Reading a minibinder interface on a STAS/SEC14 protein

The surface this binder covers lies mainly along a helix near the C-terminus of the target, a STAS/SEC14 domain-containing protein from Cytophagales. Small alanines and greasy leucines share that helix with polar glutamine and histidine side chains. The binder is a 94-residue miniprotein of three helices. Every structure and binding outcome described here is computed, not measured.

Target sequence: MRTLPSPHFLQLVYRPELGVLVGRWLQPLTTEELQTGYLAMLEAAAELQCRFWLVDGRRRTHAHSNDSRWMMEVFFPQLEPRLGGQTYLGYLFTPTHLQDLETDADLPSLSYFDGRPYQIRRFIEEQGAMQWLAHCRALQLAGAALVQG

Starting binder sequence: SAYERRRRELRRAERRLAASIRAVEDAFQFYLNQFEEVMGEGGKPGAIRPAVAAFGAESPAEQRQQHEDFKRYMNSLLAKLREALAGIRAELRQ

The two are predicted to dock like this:
Amino acid sequence: MRTLPSPHFLQLVYRPELGVLVGRWLQPLTTEELQTGYLAMLEAAAELQCRFWLVDGRRRTHAHSNDSRWMMEVFFPQLEPRLGGQTYLGYLFTPTHLQDLETDADLPSLSYFDGRPYQIRRFIEEQGAMQWLAHCRALQLAGAALVQG
Amino acid sequence: SAYERRRRELRRAERRLAASIRAVEDAFQFYLNQFEEVMGEGGKPGAIRPAVAAFGAESPAEQRQQHEDFKRYMNSLLAKLREALAGIRAELRQ
């Protein structure tokens, strides 16, 4: 487990035994803090060549509509060019926060991400998110090995 | 020579594939360990935990079915990889 440099509102840890980059939002964020933190996470992921992320948003209590637009139009499109493959993001939310997201008309459904070079899944428990990331990583490694073989 | 070039290529392929198989096996074993921890019904008292959705909204029954399907699929892929490795090693013995 390696703690990485990050802004004070973001805990950034790499789990090399799992191949997972863990970013934990430590507080509610301004738009500037959110963008700065995600870009720092992407820089770390590019250095590590890590495409499996756990994003803990349980302490981030509010999202602005402009933040979602920036994520969809600016941030997420950077993932495949910078990391060279499909990125998997397991998000942690509180039950209340997840309920709020399900009623937000500006957020796309899970099917919106089908066929994109990144996938997002939402979880209440960290262990479930880690299980999903492990599932995705095993598939990706096996698929890469078969193409090479 | 062409013979020496081919053998160097085969040894490089063998090492790469063997390392890839090990990486796949390690990732698969980690997934199996995580699944047991999440579902908590592996026959250890005190290891049982309340069920939590592993992939979002899926029910526990759906999660178990997906798990069994995934295990079958991963074992099939590993079998193909191991067969390919055995083929490379057999060629290297000639």
């Amino acid at each position: 487990m390696r703690t990485l440099p990050s802004p004070h509102f973001l805990q950034l840890v790499y789990r090399p035994e799992l191949g997972v980059l863990v970013g934990r939002w430590l507080q509610p964020l301004t738009t500037e803090e959110l963008q700065t933190g995600y870009l720092a996470m992407l820089e770390a992921a590019a250095e590590l060549q890590c495409r499996f992320w756990l994003v803990d948003g349980r302490r981030r209590t509010h999202a602005h509509s402009n933040d979602s637009r920036w994520m969809m139009e600016v941030f997420f499109p950077q993932l495949e060019p910078r990391l060279g493959g499909q990125t998997y993001l397991g998000y942690l939310f509180t039950p209340t926060h997840l309920q709020d997201l399900e009623t937000d008309a500006d957020l796309p459904s899970l099917s919106y991400f089908d066929g994109r070079p990144y996938q997002i899944r939402r979880f209440i428990e960290e262990q479930g998110a880690m299980q999903w990331l492990a599932h995705c990583r095993a598939l990706q490694l096996a698929g890469a090995a078969l193409v090479q073989g | 020579s062409a013979y020496e070039r081919r053998r160097r290529e085969l040894r490089r392929a063998e090492r790469r594939l063997a390392a890839s198989i090990r990486a796949v096996e390690d990732a698969f074993q980690f997934y199996l360990n995580q699944f047991e921890e999440v579902m908590g019904e592996g026959g250890k008292p005190g290891a049982i935990r309340p069920a939590v959705a592993a992939f979002g909204a899926e029910s526990p029954a759906e999660q178990r079915q997906q798990h069994e399907d995934f295990k079958r699929y991963m074992n099939s892929l590993l079998a193909k990889l191991r067969e390919a490795l055995a083929g490379i090693r057999a060629e290297l013995r000639q």

Each round makes substitutions in the reference, meaning the best design so far, and compares the variant with it.

Round 1. Q: Binder Phe30, in helix 1, rests against target Leu18 and Ala134. What verdict would you give p.Phe30Val? A: Very favourable; predicted binding rises sharply. Val30 only grazes target Glu17, Leu18 and Ala134, while binder Phe55 gains contact with target Arg122. The ring may have been too bulky to let the helix settle. This variant becomes the reference.

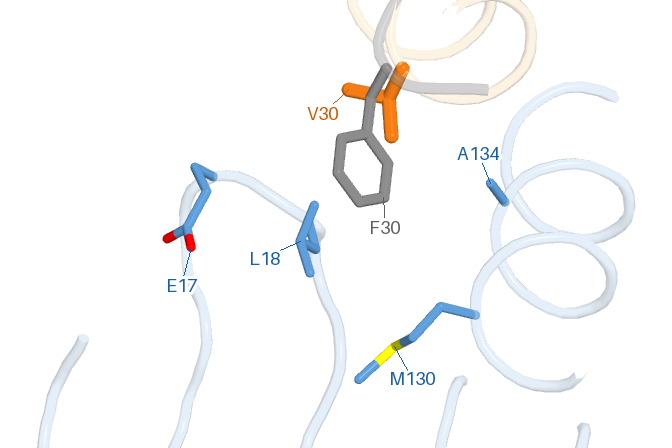
The p.Phe30Val site, with the old side chain in gray, the new one in orange, and target Glu17, Leu18, Met130 and Ala134 in blue. Dashes in these pictures mark polar contacts in a single prediction; the text goes by what most predictions agree on, which may be fewer bonds.

Round 2. Q: One turn along, binder Gln34 touches target Met130 and Gln131. Does p.Gln34Ala hurt binding? A: No, it is predicted to help. Ala34 keeps the Gln131 contact, and binder Ser20 and Phe35 now reach target Ala145 and Gln131, respectively. A small, helix-friendly residue probably lets helix 1 lie closer. The substitution joins Val30 in the reference.

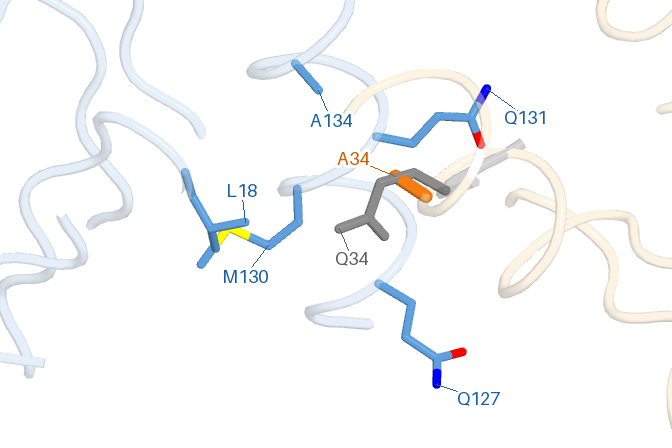
The p.Gln34Ala site with target Gln127, Met130, Gln131 and Ala134.

Round 3. Q: Binder Tyr31, in helix 1, lies against target Ala134 and His135. True or false: p.Tyr31Phe would boost affinity? A: False; predicted affinity goes down, and Tyr31 stays. Phe31 touches the same two residues, although binder Phe55 loses contact with target Leu110. The hydroxyl may suit the polar surroundings of the histidine, but the contacts do not establish this.

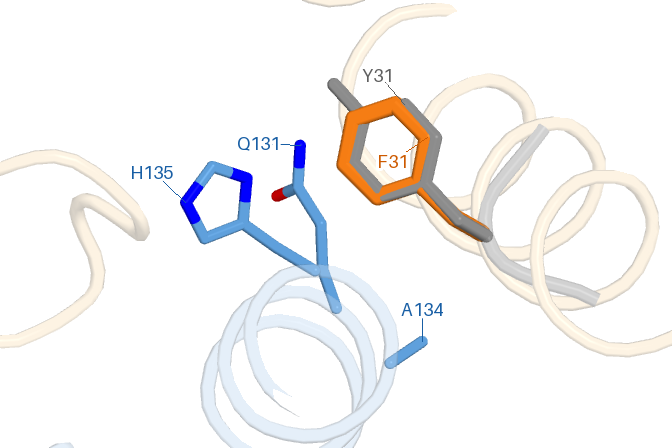
The p.Tyr31Phe site with target Gln131, Ala134 and His135.

Round 4. Q: Binder Phe70, in helix 3, covers target His135 and Leu139. Would you expect p.Phe70Val to keep, gain or lose binding? A: It is predicted to lose a great deal, so Phe70 stays. The variant cannot be placed reliably on the target. Valine is hydrophobic too, but is presumably too short to span the patch that the ring covers.

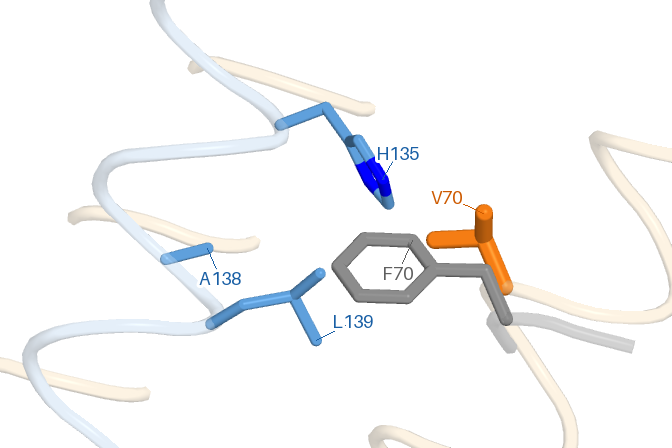
The p.Phe70Val site with target His135, Ala138 and Leu139.

Round 5. Q: Binder Phe35, in helix 1, leans on target Gln131, while binder Arg49, in helix 2, has no consistent target partner. With p.Phe35Met/p.Arg49Lys, does the binder hold on any differently? A: Yes, its modelled hold is much weaker, and the pair is dropped. Met35 still meets Gln131, and Lys49 remains unengaged. The contacts neither explain the loss nor show which substitution causes it.

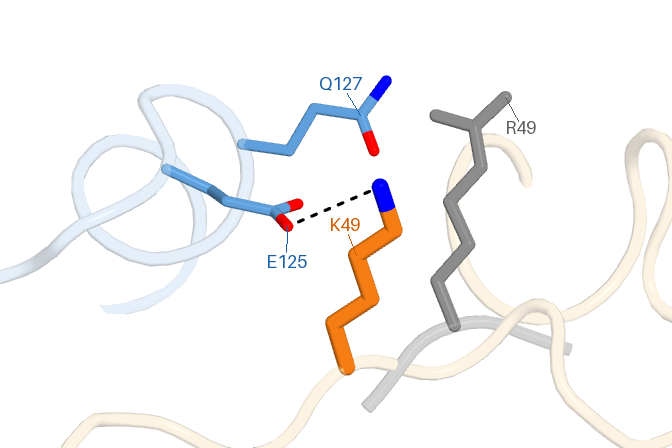
The p.Arg49Lys site with target Glu125 and Gln127.

Round 6. Q: Binder Phe35, against target Gln131, now changes alone. What is your verdict on p.Phe35Tyr? A: Neutral; predicted binding is flat, and the reference keeps Phe35. Tyr35 makes the same contact, which suggests that the shared ring does the packing and the added hydroxyl matters little.

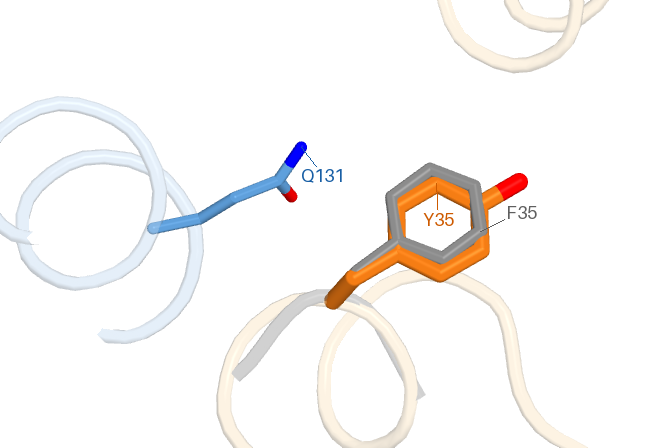
The p.Phe35Tyr site with target Gln131.

Round 7. Q: Binder Leu77, in helix 3, meets target Leu146. Does p.Leu77Lys hurt binding? A: No, computed binding is essentially unchanged, and Leu77 stays. Lys77 still touches Leu146, and binder Phe70 adds contact with target Ala138. The hydrocarbon stem of lysine can plausibly stand in for leucine while its charged tip reaches water.

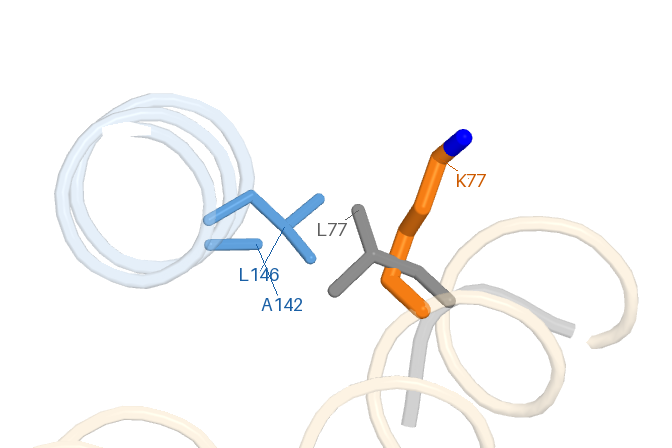
The p.Leu77Lys site with target Ala142 and Leu146.

Round 8. Q: Binder Phe35 contacts target Gln131, whereas binder Ala54, in helix 2, makes no lasting target contact. True or false: p.Phe35Asn/p.Ala54Trp would raise affinity? A: False; predicted affinity falls steeply, and neither is kept. Asn35 stays against Gln131, and Trp54 reaches target Glu102 and Arg122. Losing the ring at 35 or adding bulk at 54 could be responsible. Either way, extra contacts need not make a better design.

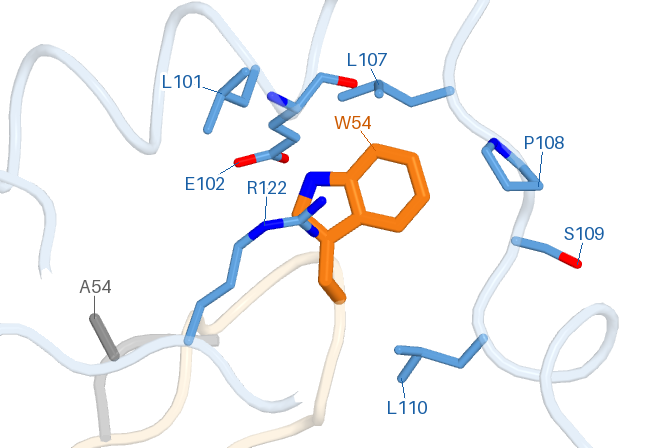
The p.Ala54Trp site with target Glu102, Leu110 and Arg122, the old binder overlaid on the new pose.

Round 9. Q: Binder Ala27, in helix 1, sits against target Ala138. Should p.Ala27Leu keep, gain or lose binding? A: It is expected to lose heavily, so Ala27 stays. No dependable bound arrangement emerges. Two facing alanines let helices approach closely, and leucine probably wedges them apart.

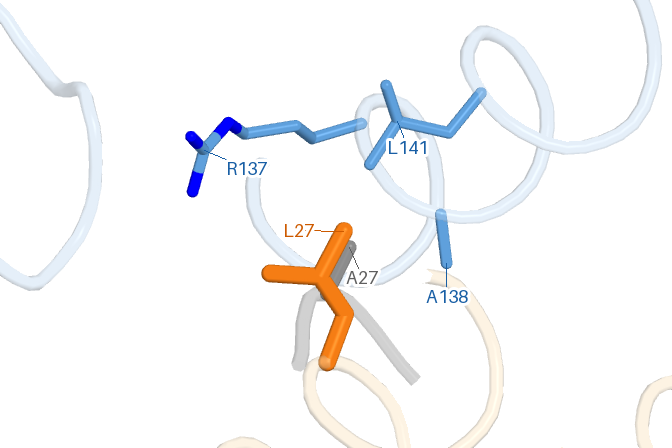
The p.Ala27Leu site with target Arg137, Ala138 and Leu141.

Round 10. Q: In the reference, binder Val30 touches target Leu18, and binder Tyr31 touches target Ala134 and His135. Does swapping in p.Val30Trp/p.Tyr31Glu alter the hold? A: Yes, the predicted hold is far poorer, and both are discarded. The modelled complex is too uncertain to assign contacts. Rounds 1 and 3 make both substitutions suspect, since one restores bulk at 30 and the other removes the tyrosine.

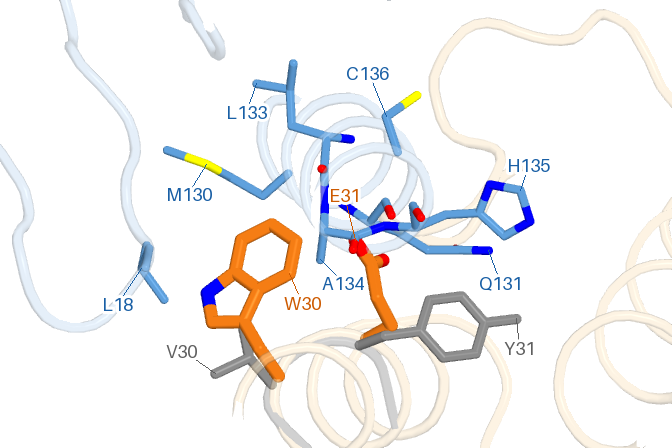
The p.Val30Trp/p.Tyr31Glu sites with target Leu18, Met130, Gln131, Ala134 and His135.

Round 11. Q: Binder Ala23, in helix 1, just brushes target Leu141. How would you judge p.Ala23Phe? A: Unfavourable; predicted binding goes down, and the reference stands. Phe23 also makes only glancing contact with Leu141. The ring may add greasy surface without burying it, though the contacts reveal no clear cause.

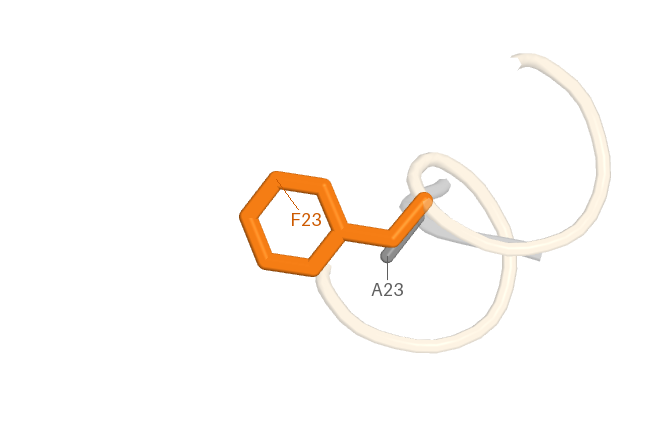
The p.Ala23Phe site, with no target residue near enough to draw.

Round 12. Q: Binder Phe35 adjoins target Gln131, and binder Met74, in helix 3, lies across target Ala138 and Ala142. Does p.Phe35Tyr/p.Met74Tyr hurt binding? A: Yes, the predicted damage is large, and the pair is rejected. No trustworthy placement on the target results. Because Tyr35 alone is neutral in round 6, Tyr74 is the likely cause. A rigid ring may not fit where flexible methionine drapes over two alanines.

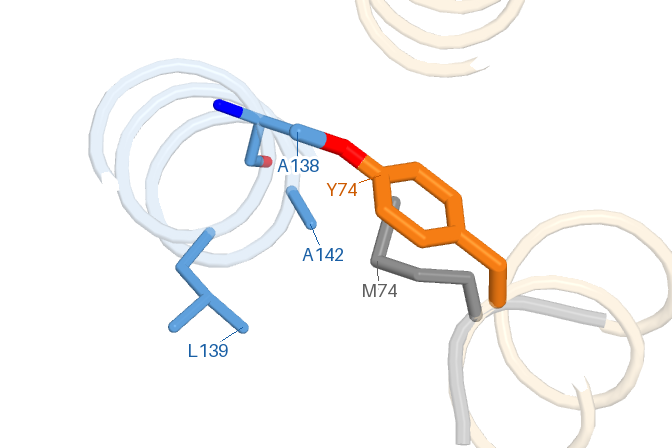
The p.Met74Tyr site with target Ala138, Leu139 and Ala142.

Round 13. Q: Binder Arg16, in helix 1, skims target Gln148, and binder Phe55, in helix 2, rests on target Leu110. True or false: p.Arg16Asn/p.Phe55Val would boost affinity? A: False; predicted affinity stays level, and neither is adopted. Asn16 still skims Gln148, and Val55 lightly touches target Leu98, Glu102 and Arg122. Binder Ser20 and Phe35 lose their packing against target Ala145 and Gln131. These contacts seem dispensable, unless the two substitutions offset each other.

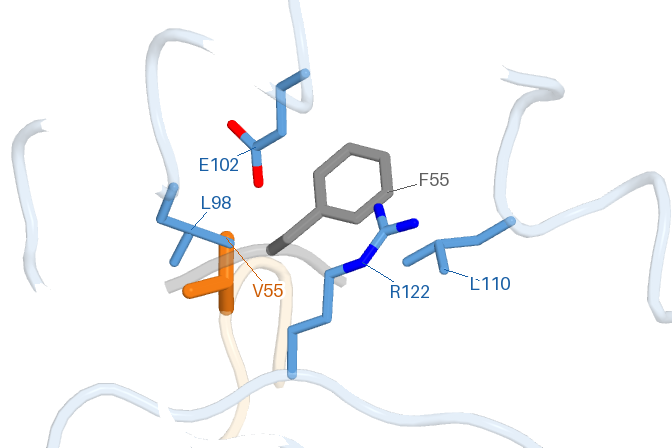
The p.Phe55Val site with target Leu98, Glu102, Leu110 and Arg122.

Round 14. Q: Binder Phe55, on target Leu110, now changes by itself. Is p.Phe55Leu likely to keep, gain or lose binding? A: It is predicted to keep it, and the reference is unchanged. Leu55 makes only faint contact with target Leu110 and Arg121. As with valine, a smaller hydrophobic side chain appears sufficient here.

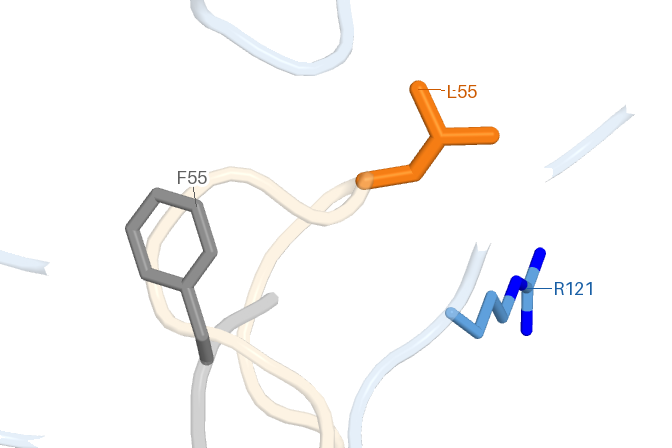
The p.Phe55Leu site with target Arg121, the old binder overlaid on the new pose.

Round 15. Q: Binder Ala54 has no regular partner on the target. With p.Ala54Gly, does the binder hold on any differently? A: Not really; the modelled hold is about the same, and Ala54 stays. Gly54 grazes target Arg121, and binder Phe55 leaves target Leu110. The methyl group apparently contributes little in this reference.

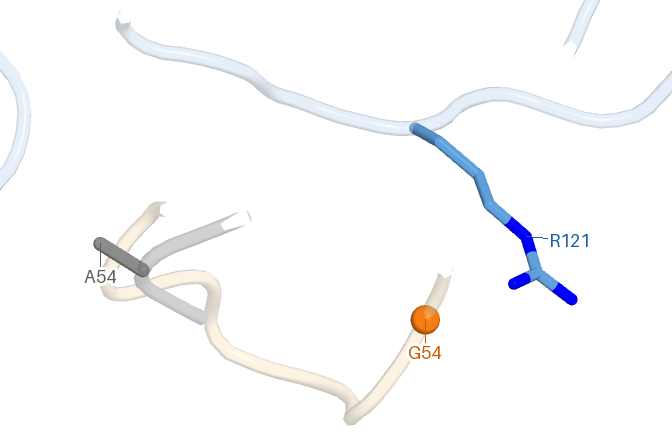
The p.Ala54Gly site with target Arg121, the old binder overlaid on the new pose.

Round 16. Q: Binder Ser20, in helix 1, touches target Ala145 and hydrogen-bonds to target Gln148, while binder Phe55 meets target Leu110. What verdict would you give p.Ser20His/p.Phe55His? A: Very unfavourable; predicted binding drops sharply, and neither is kept. His20 touches Ala145 and hydrogen-bonds to the target backbone at Leu141 and Ala145, but His55 finds no stable partner. Binder Phe70 gains target Ala138, while binder Val24, Val38 and Leu81 lose target Ala142, Gln131 and Leu146, respectively. Such scattered losses suggest a shift in seating, which either histidine could cause.

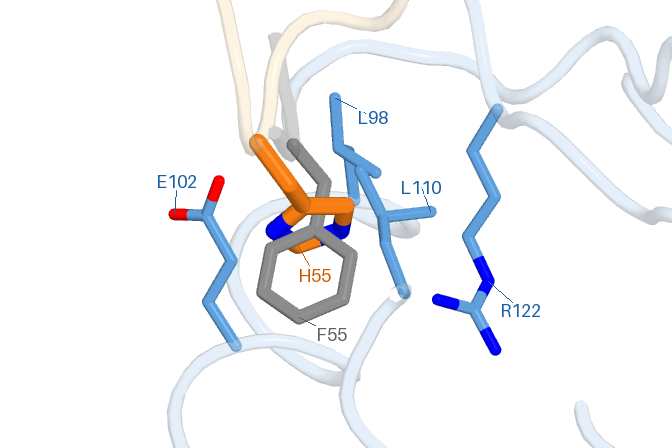
The p.Phe55His site with target Leu98, Glu102, Leu110 and Arg122.

Round 17. Q: Binder Ala23 scarcely reaches target Leu141, and binder Pro50, in helix 2, has no consistent target contact. Does p.Ala23Glu/p.Pro50Asp hurt binding? A: No, it is predicted to help greatly, and both enter the reference. Glu23 settles against Leu141. Asp50 contacts target Phe123 and Ile124 and hydrogen-bonds to the target backbone at Ile124 and Glu125. Binder Ala47 gains target Gln127, and binder Ala54 gains packing and a backbone hydrogen bond with target Arg121. Binder Ser20, Phe35 and Phe55 give up packing against target Ala145, Gln131 and Leu110, respectively. A carboxylate suits exposed backbone NH groups, so Asp50 may anchor helix 2 beside the target's strand, but the gain cannot be assigned to either substitution alone.

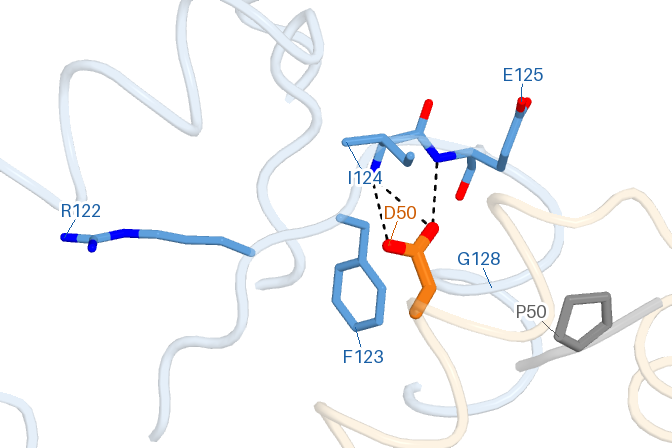
The p.Pro50Asp site with target Phe123, Ile124 and Glu125, the old binder overlaid on the new pose.

Round 18. Q: Binder Tyr31 lies on target Ala134 and His135, and binder Phe70 on target His135 and Leu139. True or false: p.Tyr31Thr/p.Phe70Ser would raise affinity? A: False; predicted affinity goes down, and both rings stay. Thr31 touches His135 and hydrogen-bonds to the backbone of Ala134, but Ser70 hardly reaches His135, and binder Ala54 loses its packing against target Arg121. The new hydrogen bond probably cannot repay the lost aromatic packing, though the two effects are not separated.

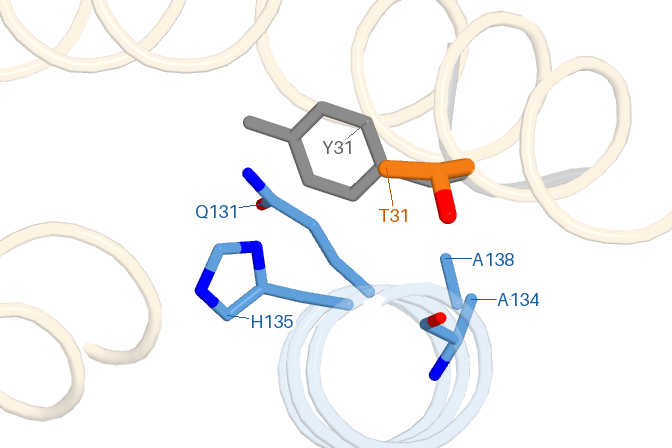
The p.Tyr31Thr site with target Gln131, Ala134, His135 and Ala138.

The best design overall is the round 17 variant, which carries p.Ala23Glu/p.Phe30Val/p.Gln34Ala/p.Pro50Asp. It ranks far above the start in predicted binding, and its interface is modelled with confidence.

Final binder sequence: SAYERRRRELRRAERRLAASIREVEDAFQVYLNAFEEVMGEGGKPGAIRDAVAAFGAESPAEQRQQHEDFKRYMNSLLAKLREALAGIRAELRQ

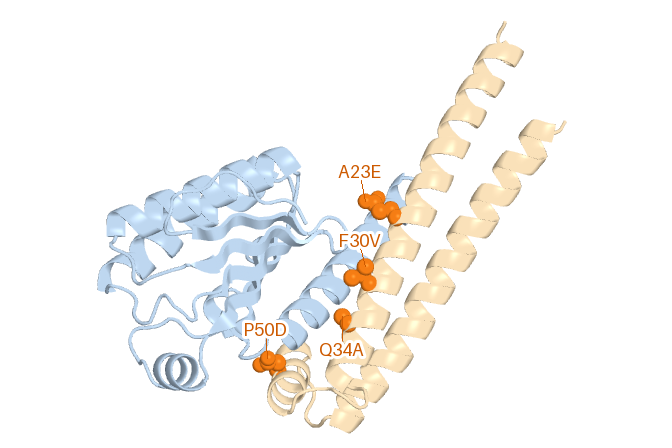
The final complex, with the target in pale blue, the binder in pale orange, and side chains that differ from the start as orange spheres.

What does this target want from a binder? Along its C-terminal helix, the predictions favour small binder side chains where the fit appears tight: alanine at 27, valine at 30 and alanine at 34. Around target His135 they favour aromatic rings, specifically binder Tyr31 and Phe70, with flexible Met74 lying over target Ala138 and Ala142. Binder Val24, Tyr73 and Leu81 extend the modelled hydrophobic contact, although no round varies them.

The predictions also favour binder Glu23 and Asp50 as a pair, the first against target Leu141 and the second bonded to the target backbone at Ile124 and Glu125. In that arrangement, binder Lys44 and Arg49 form modelled salt bridges with target Glu125 and Glu102, respectively. Binder position 35 tolerates tyrosine and position 77 tolerates lysine. Position 55 accepts smaller hydrophobic residues in the earlier reference, but that may not carry over to the final complex, where Phe55 lies against target Gln131, Trp132 and His135.

The predictions argue against bulk at binder positions 27 and 30, phenylalanine at 23 or 31, a short side chain at 70, and probably tyrosine at 74. Non-aromatic residues at 35, tryptophan at 54 and histidine at 20 or 55 also call for caution, although each fares poorly only as part of a pair and is never tested alone.